The target is a bacterial DUF2442 domain-containing protein.

Target sequence: MTPSAPWRVTDVQPLPDYRLKVRFRDKTEGIVDLSRLVTGEGAGVFAALRDPALFAQVRVECGAVTWPGGLDLAPDAMHEVIRQRGEWVPD

Starting minibinder sequence: SKKYLYSIATERNGEPDVDYELVMTEDEVEAFLKSKGKYSKNSALHIHKAEYIDKKTGDKIIMKVWALREVN

A model of the two together, with the target as the first chain:
């Protein structure tokens, strides 16, 4: 079974200041701004991304934004907010 | 006990492969992925992963599974 999920990420590009440019299977494009999540007190596992060398190694794996070491972001929620607002700013 | 609609997606030799959805419990997801191969989960990110070799082709498969929504 191979259903088409429009919210899968096809391309990701790291930008300055903990941001990403993302493009989805349905050609939706937008910005993910992780600055609040990464620099905030509740960053948890995302604190690792404060290292610019690690942040820059972002790629797509299985339709999800992924960094080395297994840190990733689920694309479905990201797609919904970007489709509506052009930008996703988790905190 | 709780059931979720899970997204399942694979890469085959580093390239996007198939994707689909199934309703499962979290325990069923873990069992499914462990049966495939090397299993891992990052509990803070709630994405489950398995890496294995497709016996028919010898291709390297990476599979990721995550919850989209709860189903009752």

All structures and outcomes described here are model predictions, not experimental results.

## Mutant 1

E11A with Y20F is predicted to impair binding severely relative to the starting design, which remains the incumbent. Binder Glu11 forms a salt bridge with target Arg59 and a hydrogen bond to the backbone of target Cys62, and an alanine side chain can make neither. Binder Tyr20 only grazes the target, so E11A is the likelier cause, although the mutant cannot be placed reliably.

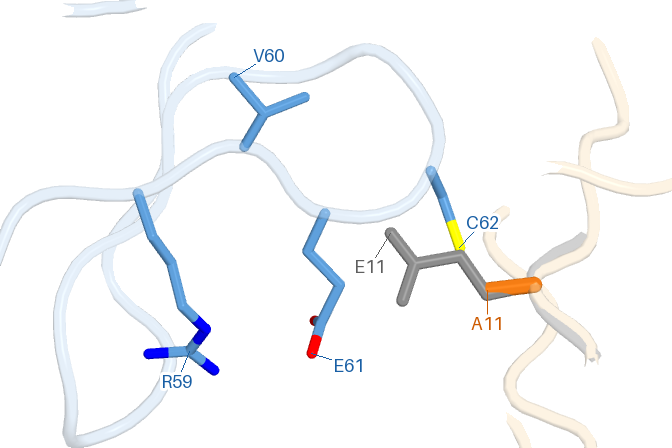
E11A beside target Arg59, Glu61 and Cys62, with the old side chain gray, the new one orange and target residues blue. Throughout, dashed lines are the polar contacts of just the one model drawn; the text follows the consensus of the predictions, so the two can differ.

## Mutant 2

Combining E11R and W66E is expected to reduce affinity greatly. No dependable binding geometry emerges. Binder position 11 now presents a positive charge near target Arg59, while position 66 trades a ring lying against target Trp7, Ala74 and Pro75 for a carboxylate near target Asp76. Repulsion at either site and lost packing could all contribute.

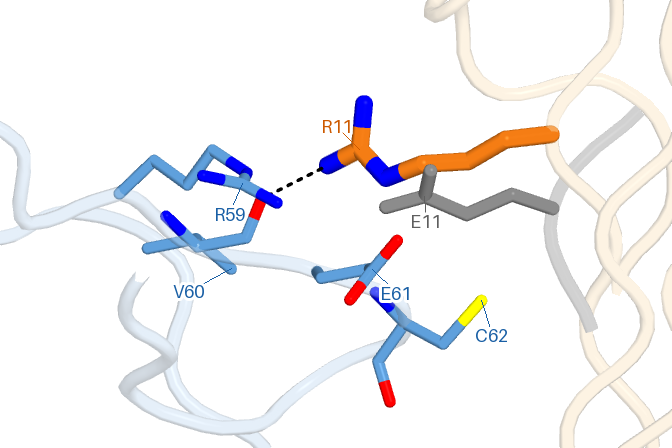
E11R with target Arg59, Val60, Glu61 and Cys62.

## Mutant 3

With Y20F and W66H, the design is predicted to bind more tightly and becomes the incumbent. Binder His66 gives up contact with target Ala74 but still rests on Trp7 and Pro75 and hydrogen-bonds to Asp76. A smaller, more polar ring may suit this partly charged patch. Binder residue 20 stays marginal, though the two changes are not tested separately.

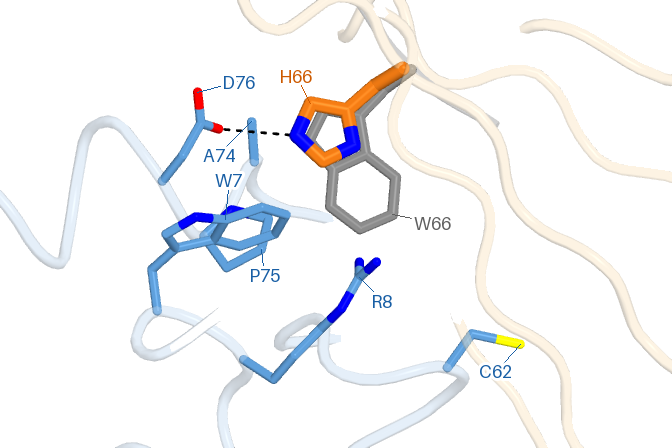
W66H among target Trp7, Ala74, Pro75 and Asp76.

## Mutant 4

I62W plus K64T is predicted to be highly damaging. In the incumbent, binder Lys64 bridges the carboxylates of target Glu61 and Asp72 and hydrogen-bonds to target Thr66. Threonine is too short and lacks the charge for this role. Tryptophan may also crowd the spot where binder Ile62 meets target Glu61 and Cys62. Without a credible modelled complex, both explanations stay open.

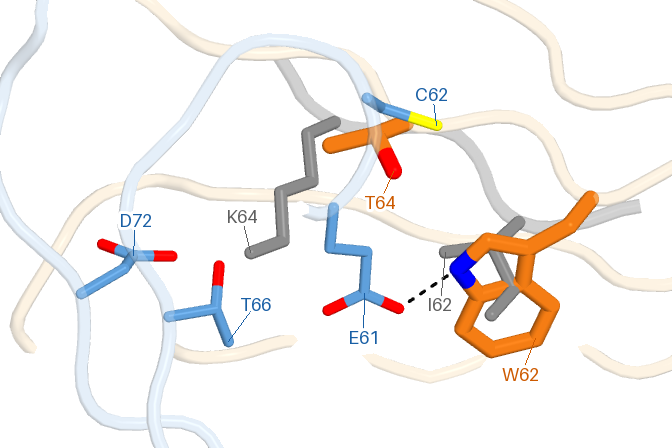
K64T and I62W with target Glu61, Cys62, Thr66 and Asp72.

## Mutant 5

S7A and the reversion F20Y are expected to enhance affinity, and both are carried forward. Binder Ala7 keeps the contact with target Trp7 but loses serine's hydrogen bond to target Arg8, and binder Tyr20 makes no persistent contact. That bond appears dispensable, and a methyl group may be a better neighbour for the indole ring.

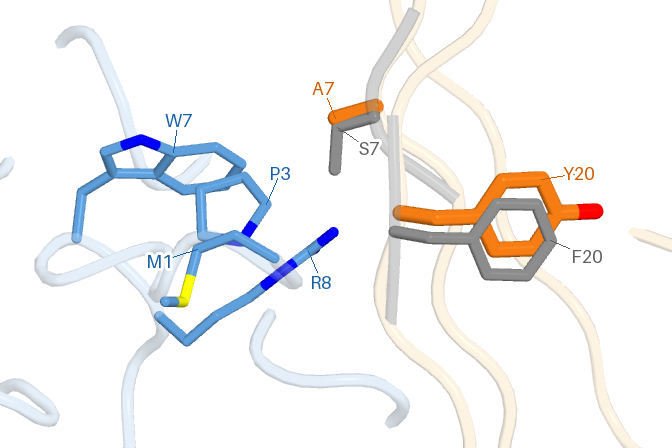
S7A and F20Y with target Met1, Pro3, Trp7 and Arg8.

## Mutant 6

The mutant carrying E11D, D19N and A67E is predicted to bind more weakly. Binder Asp19 forms salt bridges with target Arg8 and Arg25, whereas neutral Asn19 hydrogen-bonds only to Arg8. Binder Asp11 gains its own bridge to Arg8, but binder Leu68 leaves target Trp7, and binder Glu67 brings like charge near target Asp76. Neutralizing position 19 is one plausible cost among several.

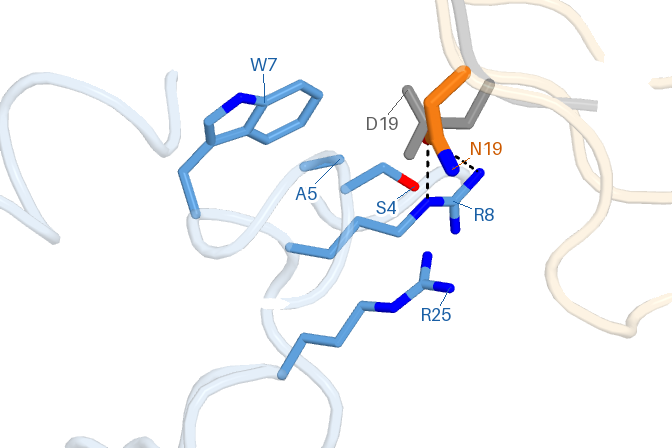
D19N near target Ala5, Arg8 and Arg25.

## Mutant 7

By the model, E11T, N42H and L68R make the design far less likely to bind. The replaced side chains all serve the incumbent's interface: binder Glu11 and Asn42 hydrogen-bond to the target backbone at Cys62 and Gly70, respectively, and binder Leu68 lies against target Trp7 and Asp76. The mutant has no reliable placement, so no single change can be blamed.

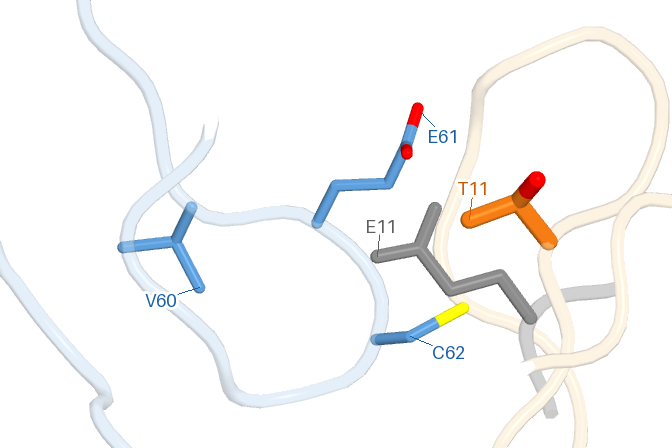
E11T beside target Val60, Glu61 and Cys62.

## Mutant 8

D19E, H46G and I47P together are predicted to improve binding, giving a new incumbent. Binder Glu19 retains the salt bridges to target Arg8 and Arg25, and its longer chain also leans on Arg8. In the binder loop, Pro47 preserves isoleucine's contacts with target Asp72 and Ala74, and Ser43 now reaches target Phe46. Binder Ile8 gains a backbone hydrogen bond to Arg8, while binder His66 loses its bond to target Asp76. Glycine and proline may shape the loop favorably, but their effect cannot be separated from that of D19E.

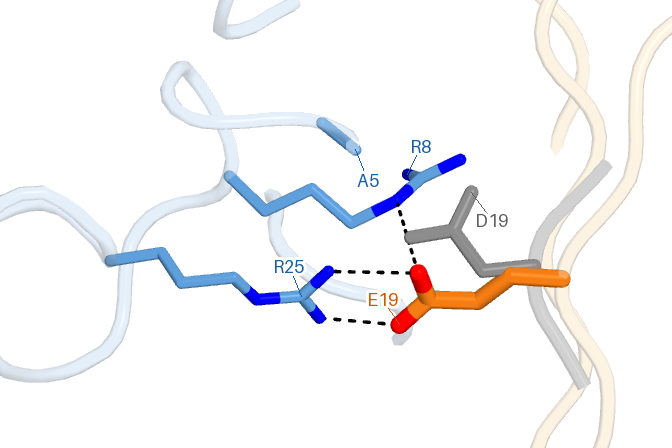
D19E with target Ala5, Arg8 and Arg25.

## Mutant 9

V18S with N42A is expected to reduce affinity sharply. Binder residue 18 is off the interface before and after, and Ala42 loses the hydrogen bond to target Gly70 without finding another partner. Binder Ser43 leaves target Phe46, and binder Lys49 switches from target Glu61 to Asp72 and Gly70, suggesting a wider rearrangement.

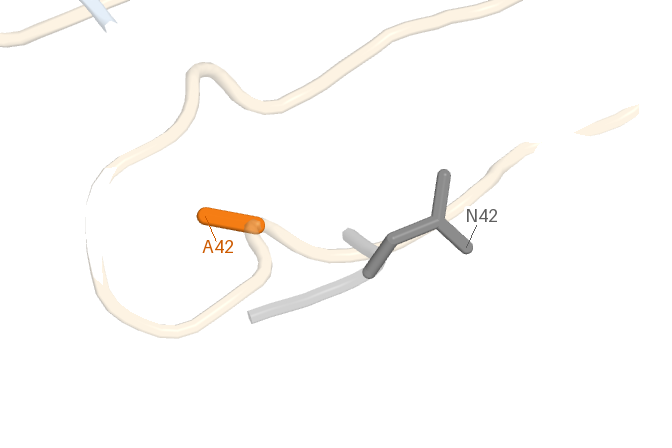
N42A, with the old binder overlaid on the new pose and no target residue near enough to draw.

## Mutant 10

Pairing A31E with N42A is predicted to be strongly damaging. Binder position 31 lies in a helix that it shares with position 30, and it does not engage the target. The Gly70 bond from binder residue 42 and the Phe46 contact from binder Ser43 disappear again, and Lys49 makes the same switch. The repetition implicates N42A in this setting, without isolating it.

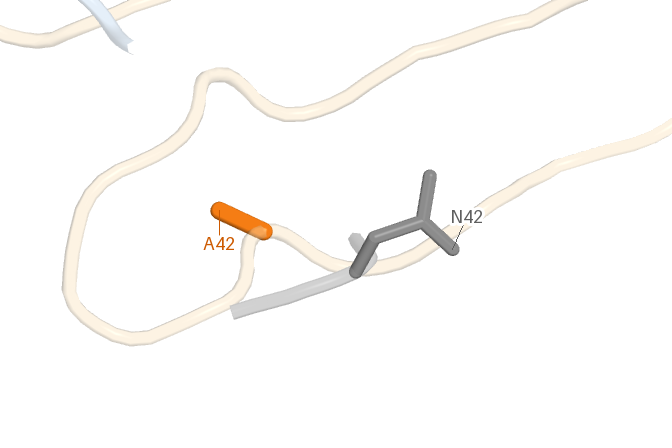
N42A after superposing the old binder on the new pose, with no target residue in drawing range.

## Mutant 11

A7Y, E30D and N42I yield a design predicted to bind much more weakly. Binder Tyr7 adds contacts with target Ala5 and Arg8, and binder Ile42 exchanges a hydrogen bond for packing against target Gly70 and Leu71. However, Arg8 loses its backbone bond with binder Ile8 and its salt bridge with binder Glu19, possibly because tyrosine intrudes. Binder Asp30 stays clear of the target.

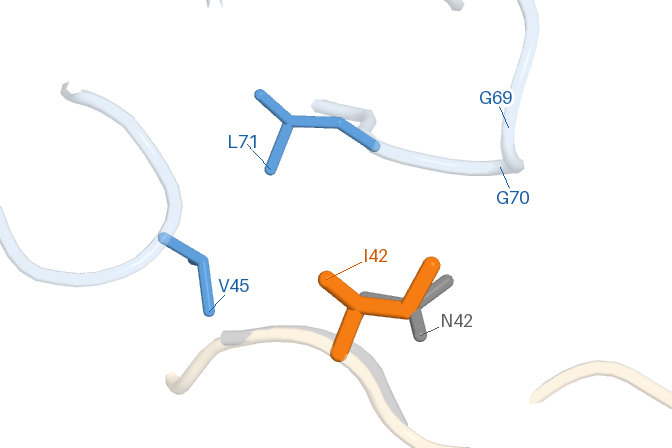
N42I near target Val45, Gly70 and Leu71.

## Mutant 12

The changes I8V, N42A and G46S are predicted to impair binding. Binder Val8 keeps the backbone bond to target Arg8, and binder Ser46 adds hydrogen bonds to target Asp72. These apparently fail to offset the losses at binder positions 42, 43 and 49, which give up their links to target Gly70, Phe46 and Glu61, respectively.

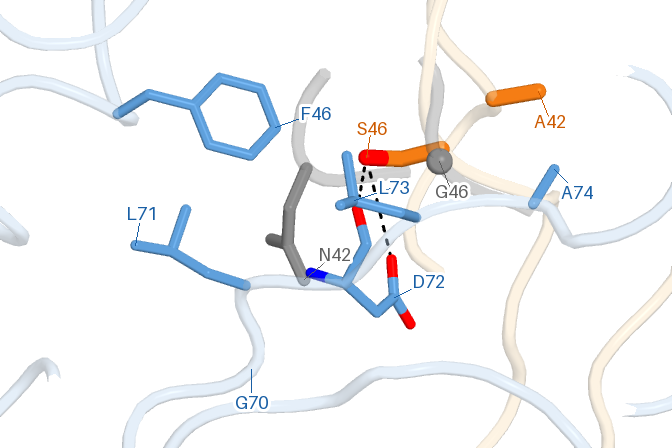
G46S and N42A with target Phe46, Gly70, Leu71 and Asp72.

## Mutant 13

With P47N, K49L and K64Y, binding is much less likely, by the model. No trustworthy complex is obtained. The changes remove both binder lysines that pair with target Glu61, including the one that also reaches Asp72, along with the proline resting on target Asp72 and Ala74. As in mutant 4, lost charge complementarity is a reasonable inference.

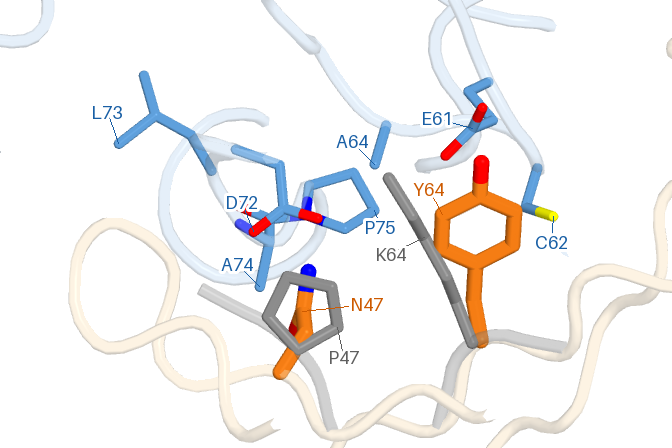
K64Y and P47N, overlaid on the earlier design's pose, with target Glu61, Cys62, Asp72 and Ala74.

## Mutant 14

K41R and K56E are predicted to be tolerated, with essentially no difference in binding, so the incumbent stands. Neither binder loop position engages the target steadily before or after, which probably explains why even a charge reversal is accommodated.

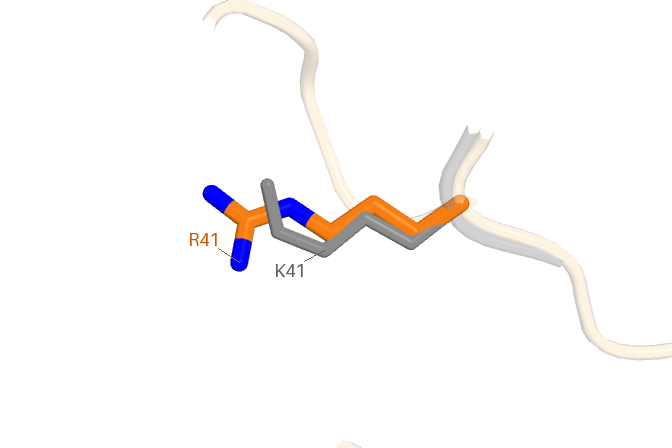
K41R, with no target residue close enough to show.

## Mutant 15

A large reduction in affinity is expected from I8V, G46S and A67K. Binder Val8 holds its backbone bond and Ser46 again hydrogen-bonds to target Asp72, while binder Lys67 merely brushes target Asp76. Binder His66 loses contact with target Ala74, but these modest differences do not explain so large an effect.

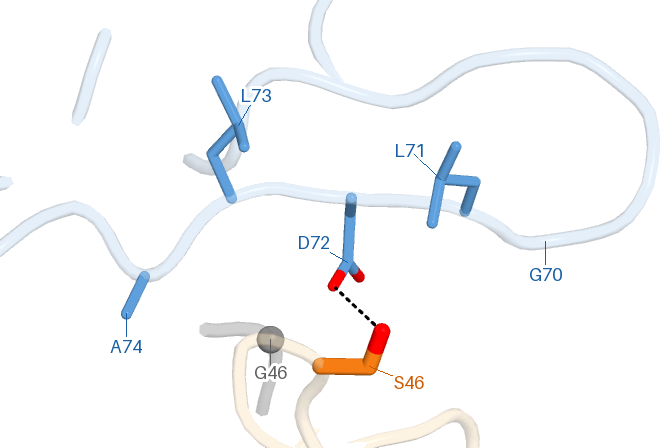
G46S beside target Asp72, Leu73 and Ala74.

## Mutant 16

The reversion H66W, together with A67L, is predicted to impair binding markedly. Binder Trp66 meets the same target residues as histidine, and Leu67 remains peripheral, but binder Ile8 loses its backbone bond to target Arg8. Added bulk may shift the binder's sheet. Taken with mutant 3, this suggests a preference for histidine, though neither comparison isolates it.

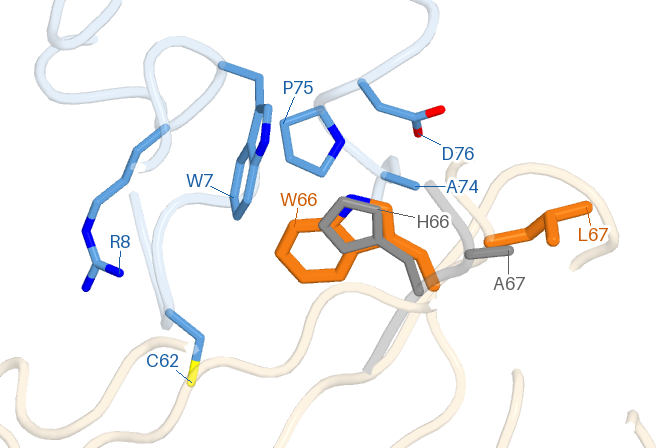
H66W and A67L with target Trp7, Arg8, Pro75 and Asp76.

## Mutant 17

E11D, P47A and K56E leave predicted affinity about the same and are not adopted. Binder Asp11 still hydrogen-bonds to the backbone of target Cys62 and no longer sits close to the like-charged Glu61. Binder Ala47 loses most of proline's packing. Either these differences are minor or they cancel.

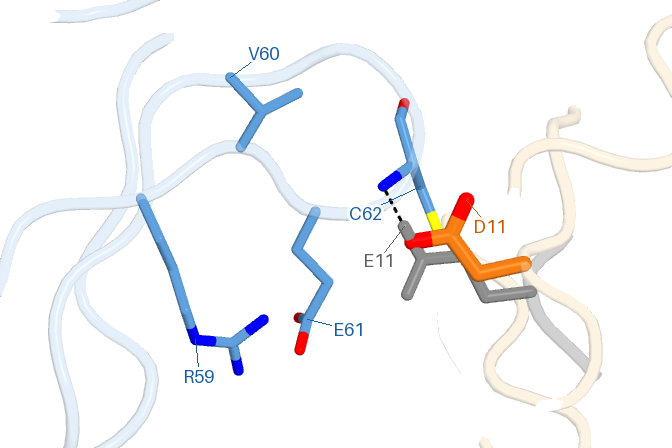
E11D with target Arg59, Glu61 and Cys62.

## Mutant 18

L22A, K41R and N42A are predicted to be advantageous, and all three are kept. Binder Ala42 again loses the bond to target Gly70, but here it settles against target Leu71. Unlike in mutants 9, 10 and 12, binder Ser43 and Lys49 keep their partners. Binder Ala22 and Arg41 make no lasting target contact, so any influence is presumably indirect. Touching Leu71 does not guarantee a gain, since Ile42 also does so in mutant 11.

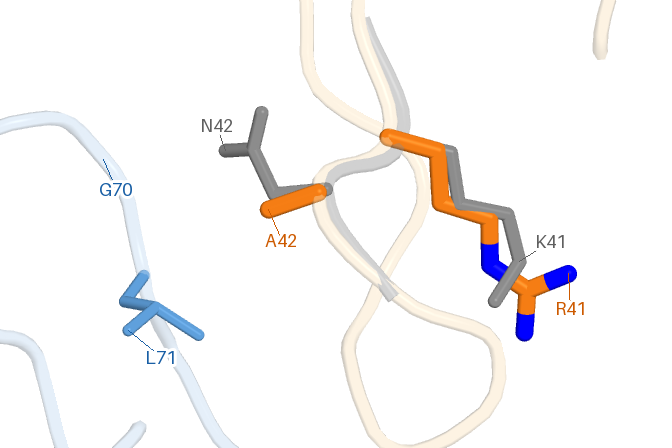
N42A and K41R with target Gly70 and Leu71.

## Resulting design

Mutant 18 is the best design overall and is predicted to bind far more tightly than the start. It carries S7A, D19E, L22A, K41R, N42A, H46G, I47P and W66H.

Final sequence: SKKYLYAIATERNGEPDVEYEAVMTEDEVEAFLKSKGKYSRASALGPHKAEYIDKKTGDKIIMKVHALREVN

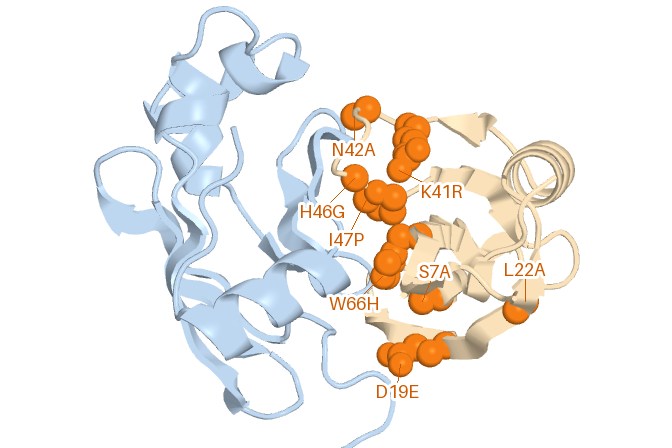
The final complex, with the target pale blue, the binder pale orange and side chains that differ from the start as orange spheres.

The predictions favor a binder sheet that matches the target's charges: lysines at 49 and 64 facing the acidic patch of target Glu61 and Asp72, and an acid at 19 facing target Arg8 and Arg25, although only the Arg25 bridge persists in the final model. Binder position 11 suits glutamate or aspartate, bonded to the backbone of target Cys62, with binder Ala9 and Ile62 packed alongside. Around target Trp7, the favored binder residues are alanine at 7, histidine at 66 and leucine at 68, supported by a backbone bond from position 8 to target Arg8. In the binder loop, compact Ala42, Ser43 and Pro47 join hydrophobic Leu45 to cover the largely nonpolar surface around target Phe46, Leu71, Leu73 and Ala74.

Because every mutant combines changes, the cautions are inferences. The predictions disfavor removing the charges at binder positions 11, 19 and 64, placing an acid at 66, or adding bulk at 7, 46, 62 or 67. They support replacing Asn42 only where the contacts with target Phe46, Glu61 and the Arg8 region are largely preserved.